# Shaping an antibody Fv against hemerythrin

Target, a Burkholderiales hemerythrin: MDNIYEALRESHDLQRKLCRQLVRIKPEDPRAQEIYRELRIELAAHAAAEERFLYAPILLDDLGLKPSRHALSEHHEIDECVEALGEARDNPKAWPELAKKLSHEVHHHLKEEETKFFQLSGKILSELQKSSLAGKYRRDLKRMRGVVA

Starting Fv: VH: EVQLQESGPSLVKPSQTLSLTCSVTGDSTTRDPWSWIRKFPGNKLEYMGYIIQLDFTYYHPSLKSRISITRDTSKNQHYLQLSSVTTEDTATYYCANGRLTYWGEGTLVTVSA VL: DIVLTQSPATLSVTPGDSVSLSCRASQSVSNWFHWYQQKSHESPRLLIKYALIRSSGIPSRFSGSGSGTDFTLSINSVETEDFGMYFCQQRESKPRTFGGGTKLEIK

Modelled complex:
């Protein structure tokens, strides 16, 4: 049976893959911009859907406040890293360090979510919620990919 | 392009609450943080705090007991409240986006008896 | 809190001079560091982002350098419109802090 954690891990795996590709590729390679674009879209769409269909539901429990505040702060830091890298498009001196920073922040955030945040959310969400939120997240992820593209 | 404009009273008495509104026009995203910054006489800048998605806020620790940043997404406005003001809160108050690439014009608020 | 120390506090120059403004952080802020300009009666304006990148519309005479704890804003051939205040900011650690400013004034 599908659940919200399996749905989120699928996007997380894609994000990690794109981050590894982004860090390896030379800034001057035209594929670098394509990889950056794909990563930007997935990060923004995933964050929006995750905020709506994981973070918001767990905020109805007091136990969810501090973890959700932390996770949202990390989404904000990732957003800033994405913007910083995009603005370095024509600056090959700045690009590699900014790409590494983005990859680091994404990997850190995803690891904390998969090892700690999911366990906490499991104490808050019912089994029915875990299943129903998966469908809602997947539909919103697909919609948001189109919106942010 | 995004434009920001502060509004509110220019004179506030000590012990009252300073209340300001920031009105945002133009292209913005719901995921952008919105910030308040103030500049004291003598040119010192302070990043007061910001509001992000789901109305979570971060406040400068020295202000945490007195500050409130809120927003109304339907009006495209965000608000600053600073309670129990003293003359040391006299400053020019700016609203801005989180990256500080867009700034309001600023509004001088004088705290005086 | 991360303290940013700007030096000098005031820099008096003749138009056409080239100058450097310094900002030192009390601990590393990596590249999460910006420079702002504020002219009289205006709002601050983002000049250099992430230590190295000119913001849109900023003339090429402005450039930034440094990383970690020591940062420099360089202005090649100062123009009369450049006089005003210059502030650095770090965004690596909360609270986000500004330097005390350098006033660039005509000699």
């Amino acid at each position: 049976m599908d659940n919200i954690y399996e749905a989120l891990r699928e996007s997380h795996d894609l994000q990690r893959k794109l981050c590894r590709q982004l860090v390896r590729i030379k800034p001057e390679d035209p594929r670098a911009q394509e990889i950056y674009r794909e990563l930007r879209i997935e990060l923004a769409a995933h964050a929006a859907a995750e905020e709506r269909f994981l973070y918001a539901p767990i905020l109805l429990d007091d136990l969810g406040l501090k973890p959700s505040r932390h996770a949202l702060s990390e989404h904000h830091e990732i957003d800033e890293c994405v913007e910083a890298l995009g603005e370095a498009r024509d600056n090959p001196k700045a690009w590699p360090e900014l790409a590494k920073k983005l990859s680091h922040e994404v990997h850190h955030h995803l690891k904390e979510e998969e090892t700690k945040f999911f366990q906490l959310s499991g104490k808050i969400l019912s089994e029915l919620q875990k299943s129903s939120l998966a469908g809602k997240y997947r539909r919103d992820l697909k919609r948001m990919r189109g919106v942010v593209a | 392009e995004v434009q920001l404009q502060e509004s509110g009273p220019s004179l506030v008495k000590p012990s009252q609450t300073l209340s300001l509104t920031c009105s945002v026009t133009g292209d913005s995203t719901t995921r952008d943080p919105w910030s308040w910054i103030r500049k004291f006489p003598g040119n010192k800048l302070e990043y007061m705090g910001y509001i992000i998605q789901l109305d979570f806020t971060y406040y400068h620790p020295s202000l945490k007991s007195r500050i409130s940043i809120t927003r109304d997404t339907s009006k495209n406005q965000h608000y600053l409240q600073l309670s129990s003001v003293t003359t040391e809160d006299t400053a020019t108050y700016y609203c801005a986006n989180g990256r500080l690439t867009y700034w309001g014009e600023g509004t001088l608020v004088t705290v005086s008896a | 809190d991360i303290v940013l120390t700007q030096s000098p506090a005031t820099l008096s120059v003749t138009p056409g001079d080239s100058v450097s403004l310094s900002c030192r952080a009390s601990q590393s802020v990596s590249n999460w560091f910006h420079w702002y300009q504020q002219k009289s009666h205006e709002s601050p304006r983002l000049l250099i982002k992430y230590a190295l990148i000119r913001s849109s519309g900023i003339p090429s005479r402005f450039s930034g350098s440094g990383s970690g704890t020591d940062f420099t804003l360089s202005i090649n051939s100062v123009e009369t419109e450049d006089f005003g205040m210059y502030f650095c900011q770090q965004r690596e650690s909360k609270p986000r802090t500004f330097g005390g400013g350098t006033k660039l004034e005509i000699k």

The site is mostly helical. The heavy chain faces the target's E51 and a hydrophobic patch around L59 and L72, both chains meet the acidic stretch beside H76, and the light chain reaches A88 and K101.

All structures and outcomes here are computed predictions, untested by experiment. Numbering is sequential along each chain. Replacements are always in the binder, and other residues without a chain label belong to the target. The reference is the best design so far and changes only when a variant beats it.

## The light-chain contacts and heavy-chain CDR-H2

Problem: Light-chain I53 rests against A88. How does the I53W variant bind compared with the reference?

Solution: It is predicted to bind more weakly. Tryptophan also reaches E87 and N91, but light-chain E92 loses its salt bridge to K101. The bulky ring may shift the interface.

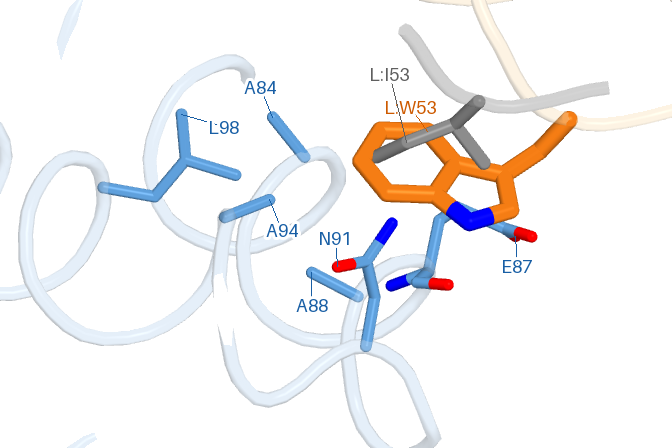
Light-chain I53W near E87, A88 and N91, with the old side chain gray, the new orange and target residues blue. The close-ups each come from a single predicted structure, whose polar contacts are dashed; only those that persist from model to model count as bonds in the text.

Problem: Light-chain R96 hydrogen-bonds to H76 and pairs with E80. Is R96K better, worse or equivalent?

Solution: Equivalent, by prediction. Lysine only grazes E80, suggesting that arginine's bonds are dispensable.

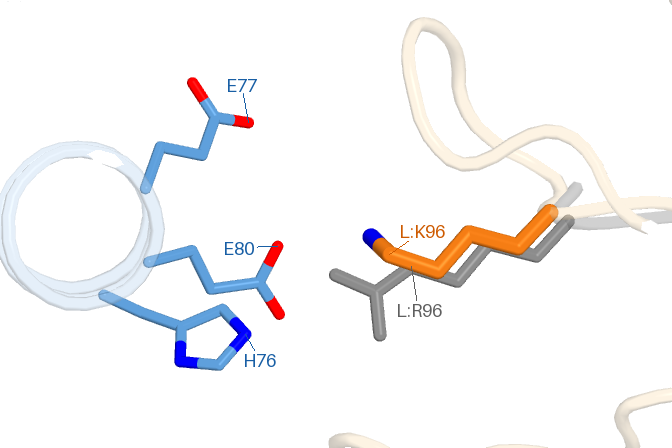
Light-chain R96K near H76 and E80.

Problem: Heavy-chain R31 pairs with E51 and D79, heavy-chain I52 touches L72, heavy-chain T57 grazes R69, and light-chain I53 meets A88. What is the net effect of heavy-chain R31F+I52W+T57Y with light-chain I53L?

Solution: A large predicted loss in binding. The complex cannot be placed reliably. Losing arginine's salt bridges may contribute, but no replacement is isolated.

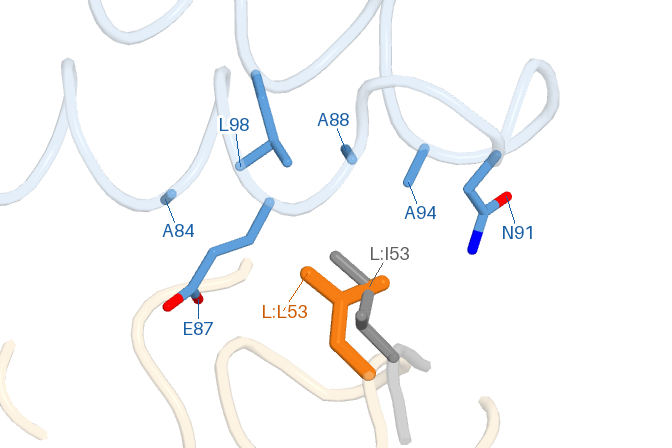
Light-chain I53L near E87 and A88.

Problem: Heavy-chain Q53 hydrogen-bonds to E51. Does the Q53D variant bind more tightly?

Solution: No; predicted binding is weaker. Aspartate puts a negative charge beside E51, probably exchanging a hydrogen bond for repulsion.

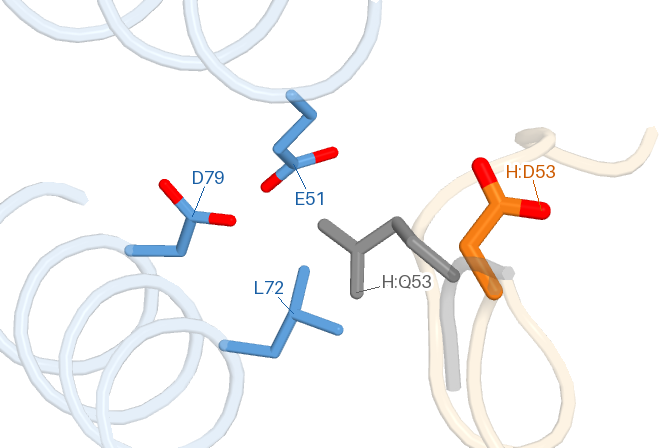
Heavy-chain Q53D near E51 and L72.

Problem: Heavy-chain L54 and heavy-chain F56 cover L59 and L72, heavy-chain R99 pairs with E83, and light-chain R96 bonds to H76 and E80. Does heavy-chain L54Y+F56W+R99H with light-chain R96L make a better binder?

Solution: No, a worse one in the model. Both new aromatics leave L59, histidine hydrogen-bonds to E83, and leucine finds no lasting partner. Poorer coverage of the patch is one possible cause.

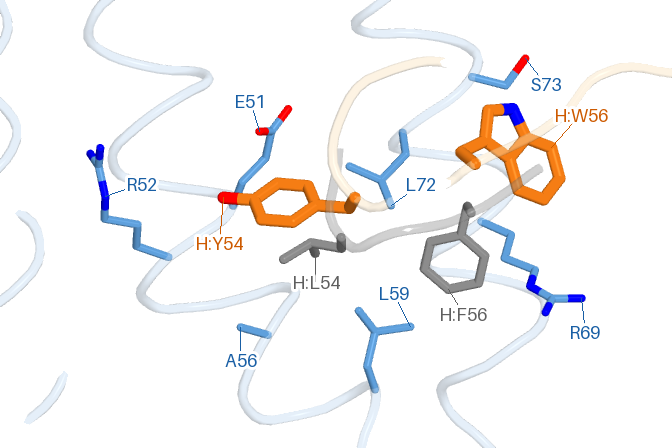
Heavy-chain L54Y+F56W near E51, L59, R69 and L72.

Problem: Light-chain I53 touches A88. What happens to binding with I53H?

Solution: It is predicted to weaken greatly. No reliable pose emerges, so contacts cannot explain why, though rings may suit this position poorly.

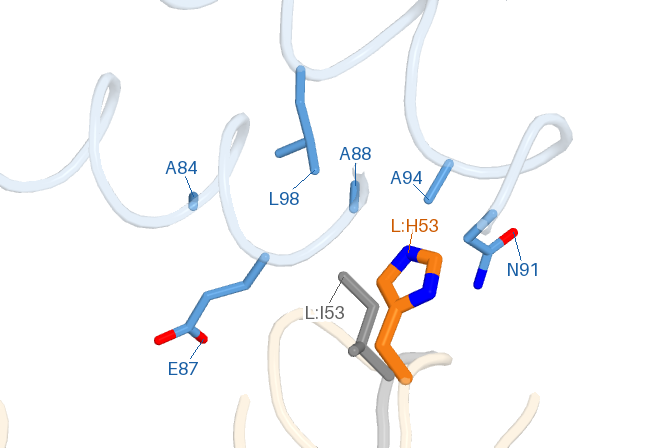
Light-chain I53H laid onto the earlier design's pose, near A88 and N91.

Problem: Heavy-chain F56 lies against L59, L65, S68, R69 and L72. How does the F56N variant bind compared with the reference?

Solution: It is predicted to bind far more tightly and becomes the reference. Asparagine still touches R69 and L72 and hydrogen-bonds to the R69 backbone. That directed bond apparently outweighs the ring's broader packing.

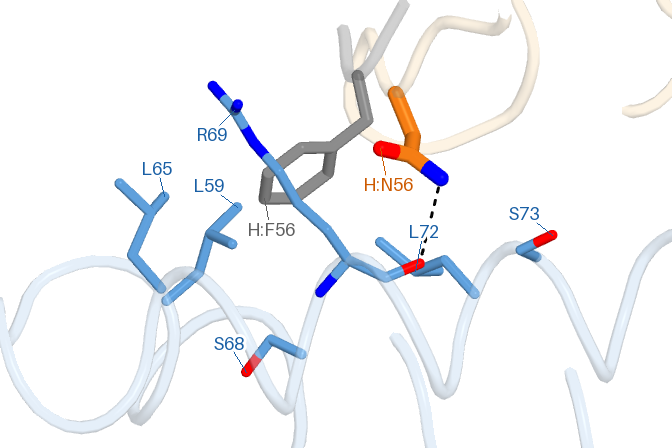
Heavy-chain F56N near L59, R69 and L72.

## Light-chain CDR-L1 and the helix around E97

Problem: Light-chain W32 covers C81, A84, L98 and K101, and light-chain I53 meets A88 and N91. Light-chain N31 and light-chain L52 skim A94. Is light-chain N31H+W32I+L52T+I53N better, worse or equivalent?

Solution: Equivalent in the model. Histidine meets L98 and asparagine hydrogen-bonds to E87, while isoleucine only brushes A84 and threonine has no stable contact. Gains may offset the lost tryptophan packing.

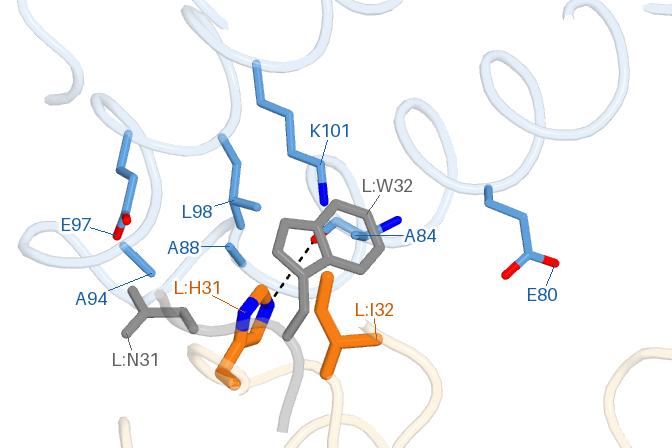
Light-chain N31H+W32I near A84, L98 and K101.

Problem: Light-chain S30 hydrogen-bonds to E97. What is the net effect of S30R?

Solution: No net effect is predicted. Arginine lies against E97 but also near the positive K101, so attraction and repulsion may cancel.

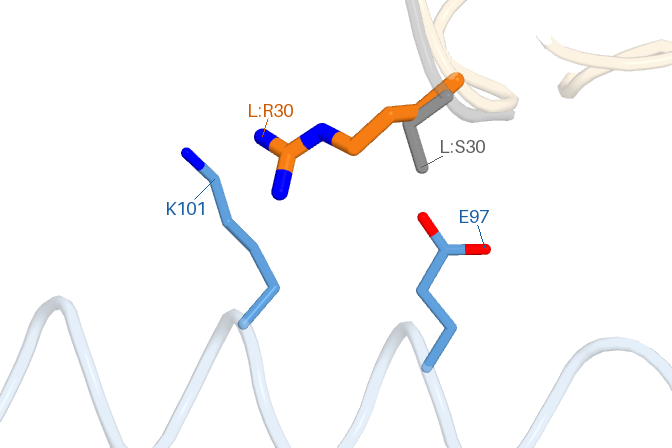
Light-chain S30R near E97 and K101.

Problem: Light-chain S30L replaces that same serine beside E97. Does this variant bind more tightly?

Solution: No, predicted binding is essentially unchanged. Leucine's packing against E97 and L98 seems a fair exchange for the hydrogen bond.

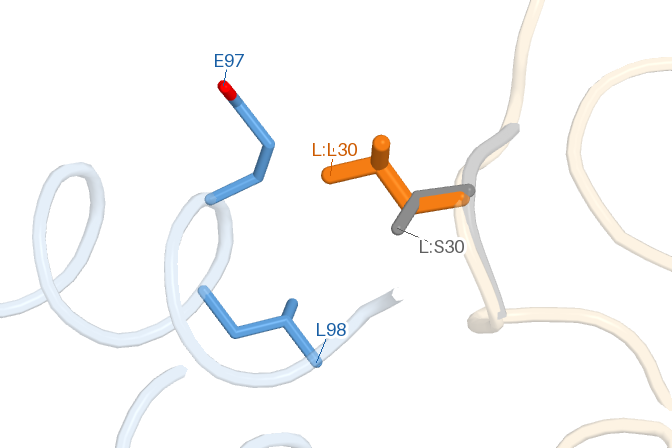
Light-chain S30L near E97 and L98, with the old binder laid onto the new pose.

Problem: Light-chain N31 hardly reaches A94 and E97. Does N31L make a better binder?

Solution: Yes, by prediction, and it becomes the reference. Leucine settles against both residues, probably filling a loose spot with nonpolar surface.

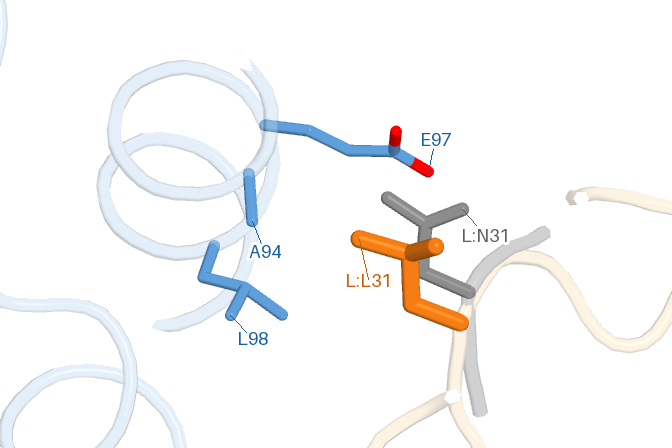
Light-chain N31L near A94, E97 and L98.

## The helix from R69 to E83

Problem: Heavy-chain N56 hydrogen-bonds to R69 and touches L72. What happens to binding with N56F?

Solution: It is predicted to weaken. The ring regains L59, L65 and S68, but hydrogen bonds to R69 vanish, including one from the heavy-chain T57 backbone. Polar anchoring again seems worth more than extra packing.

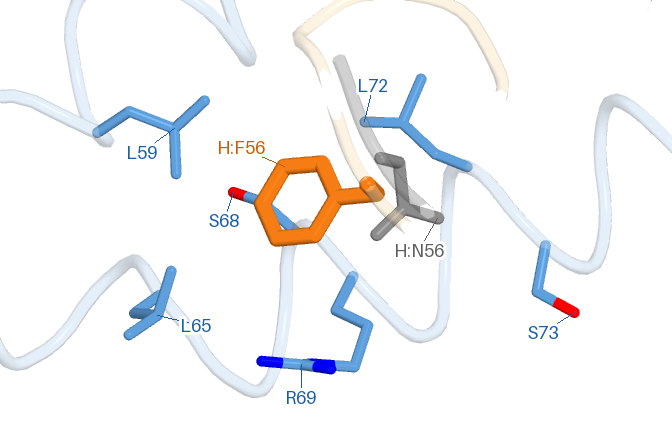
Heavy-chain N56F near L65, R69 and L72.

Problem: Light-chain K94 forms a salt bridge with E77. How does the K94P variant bind compared with the reference?

Solution: It is expected to bind about as the reference does. Proline makes no lasting contact, but light-chain R91 picks up E77, perhaps compensating.

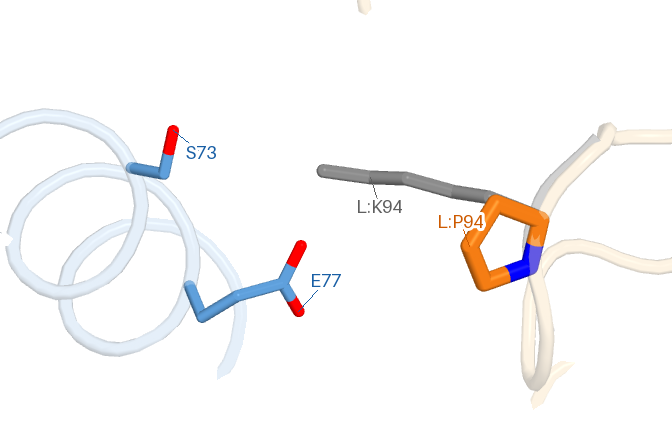
Light-chain K94P near S73 and E77.

Problem: Heavy-chain Y58 and heavy-chain L100 lack stable target contacts, while light-chain K94 pairs with E77 and light-chain R96 with E80. Is heavy-chain Y58I+L100R with light-chain K94P+R96K better, worse or equivalent?

Solution: A better binder in the model, so all four replacements enter the reference. The new side chains scarcely touch the target, but heavy-chain R99 moves its salt bridge from E83 to E80, hydrogen-bonds to H76 and meets D79. This rearrangement may explain the gain, which cannot be assigned to one replacement.

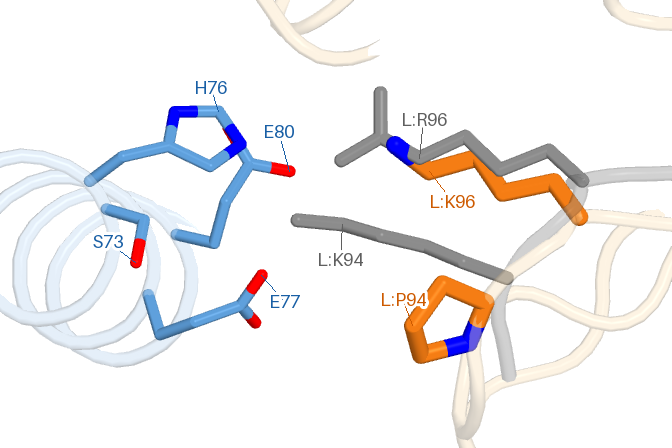
Light-chain K94P+R96K near H76, E77 and E80.

Problem: Heavy-chain R99 now engages H76, D79, E80 and E83. What is the net effect of R99Y?

Solution: A predicted net loss in binding. Tyrosine lies against E80 and E83, and light-chain K96 pairs with E80. This apparently fails to replace arginine's charge and its bond to H76.

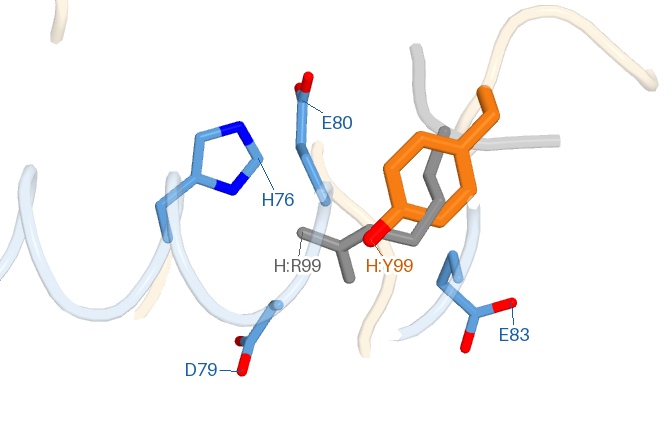
Heavy-chain R99Y near H76, E80 and E83.

Problem: Heavy-chain L54 covers E51, A56, L59 and L72, heavy-chain N56 bonds to R69, and heavy-chain G98 has no lasting contact. Light-chain W32 spans E80, C81, A84, L98 and K101. Does heavy-chain L54Q+N56L+G98S with light-chain W32P bind more tightly?

Solution: No; predicted binding is far weaker. Glutamine keeps only L72 and proline only K101, leucine touches R69 without the backbone bond, and serine finds no partner. The losses probably add up, though their shares are unknown.

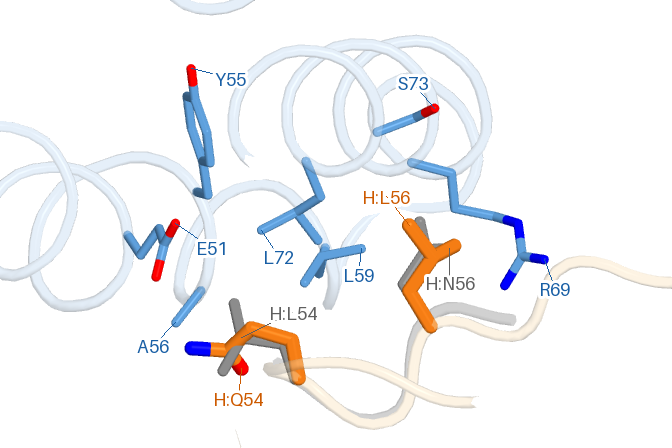
Heavy-chain L54Q+N56L near L59, R69 and L72.

Problem: Heavy-chain P33 rests on H76. Does P33G make a better binder?

Solution: No, a worse one is predicted. Glycine loses H76, and heavy-chain R99 leaves H76, D79 and E80 to pair with E83. Proline's rigid ring may help organize this region.

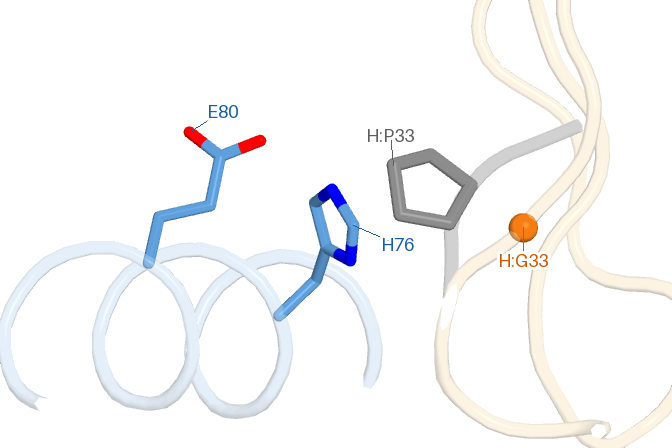
Heavy-chain P33G near H76 and E80.

## The whole interface

The best design carries heavy-chain F56N+Y58I+L100R and light-chain N31L+K94P+R96K, and is predicted to bind far better than the starting Fv.

Final Fv: VH: EVQLQESGPSLVKPSQTLSLTCSVTGDSTTRDPWSWIRKFPGNKLEYMGYIIQLDNTIYHPSLKSRISITRDTSKNQHYLQLSSVTTEDTATYYCANGRRTYWGEGTLVTVSA VL: DIVLTQSPATLSVTPGDSVSLSCRASQSVSLWFHWYQQKSHESPRLLIKYALIRSSGIPSRFSGSGSGTDFTLSINSVETEDFGMYFCQQRESPPKTFGGGTKLEIK

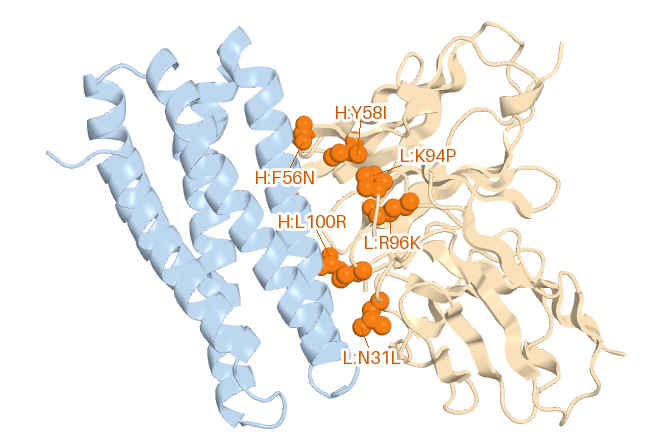
The final complex, with the target pale blue, the binder pale orange and replaced side chains as orange spheres.

On the heavy chain, the predictions favor asparagine at 56 to bond with the R69 backbone, a neutral hydrogen-bonding side chain at 53 beside E51, proline at 33 against H76, and arginine at 99 among the acidic residues. On the light chain, they favor leucine at 31 against A94 and E97, and isoleucine over rings at 53. Heavy-chain R31 for salt bridges, and heavy-chain L54 and light-chain W32 for packing, also look worth keeping, although none is tested alone.

Light-chain positions 30, 94 and 96 tolerate the single replacements tried. The predictions argue against a negative charge beside E51, glycine at heavy-chain 33, and aromatic rings at heavy-chain 56, heavy-chain 99 or light-chain 53, even where a ring touches more of the target.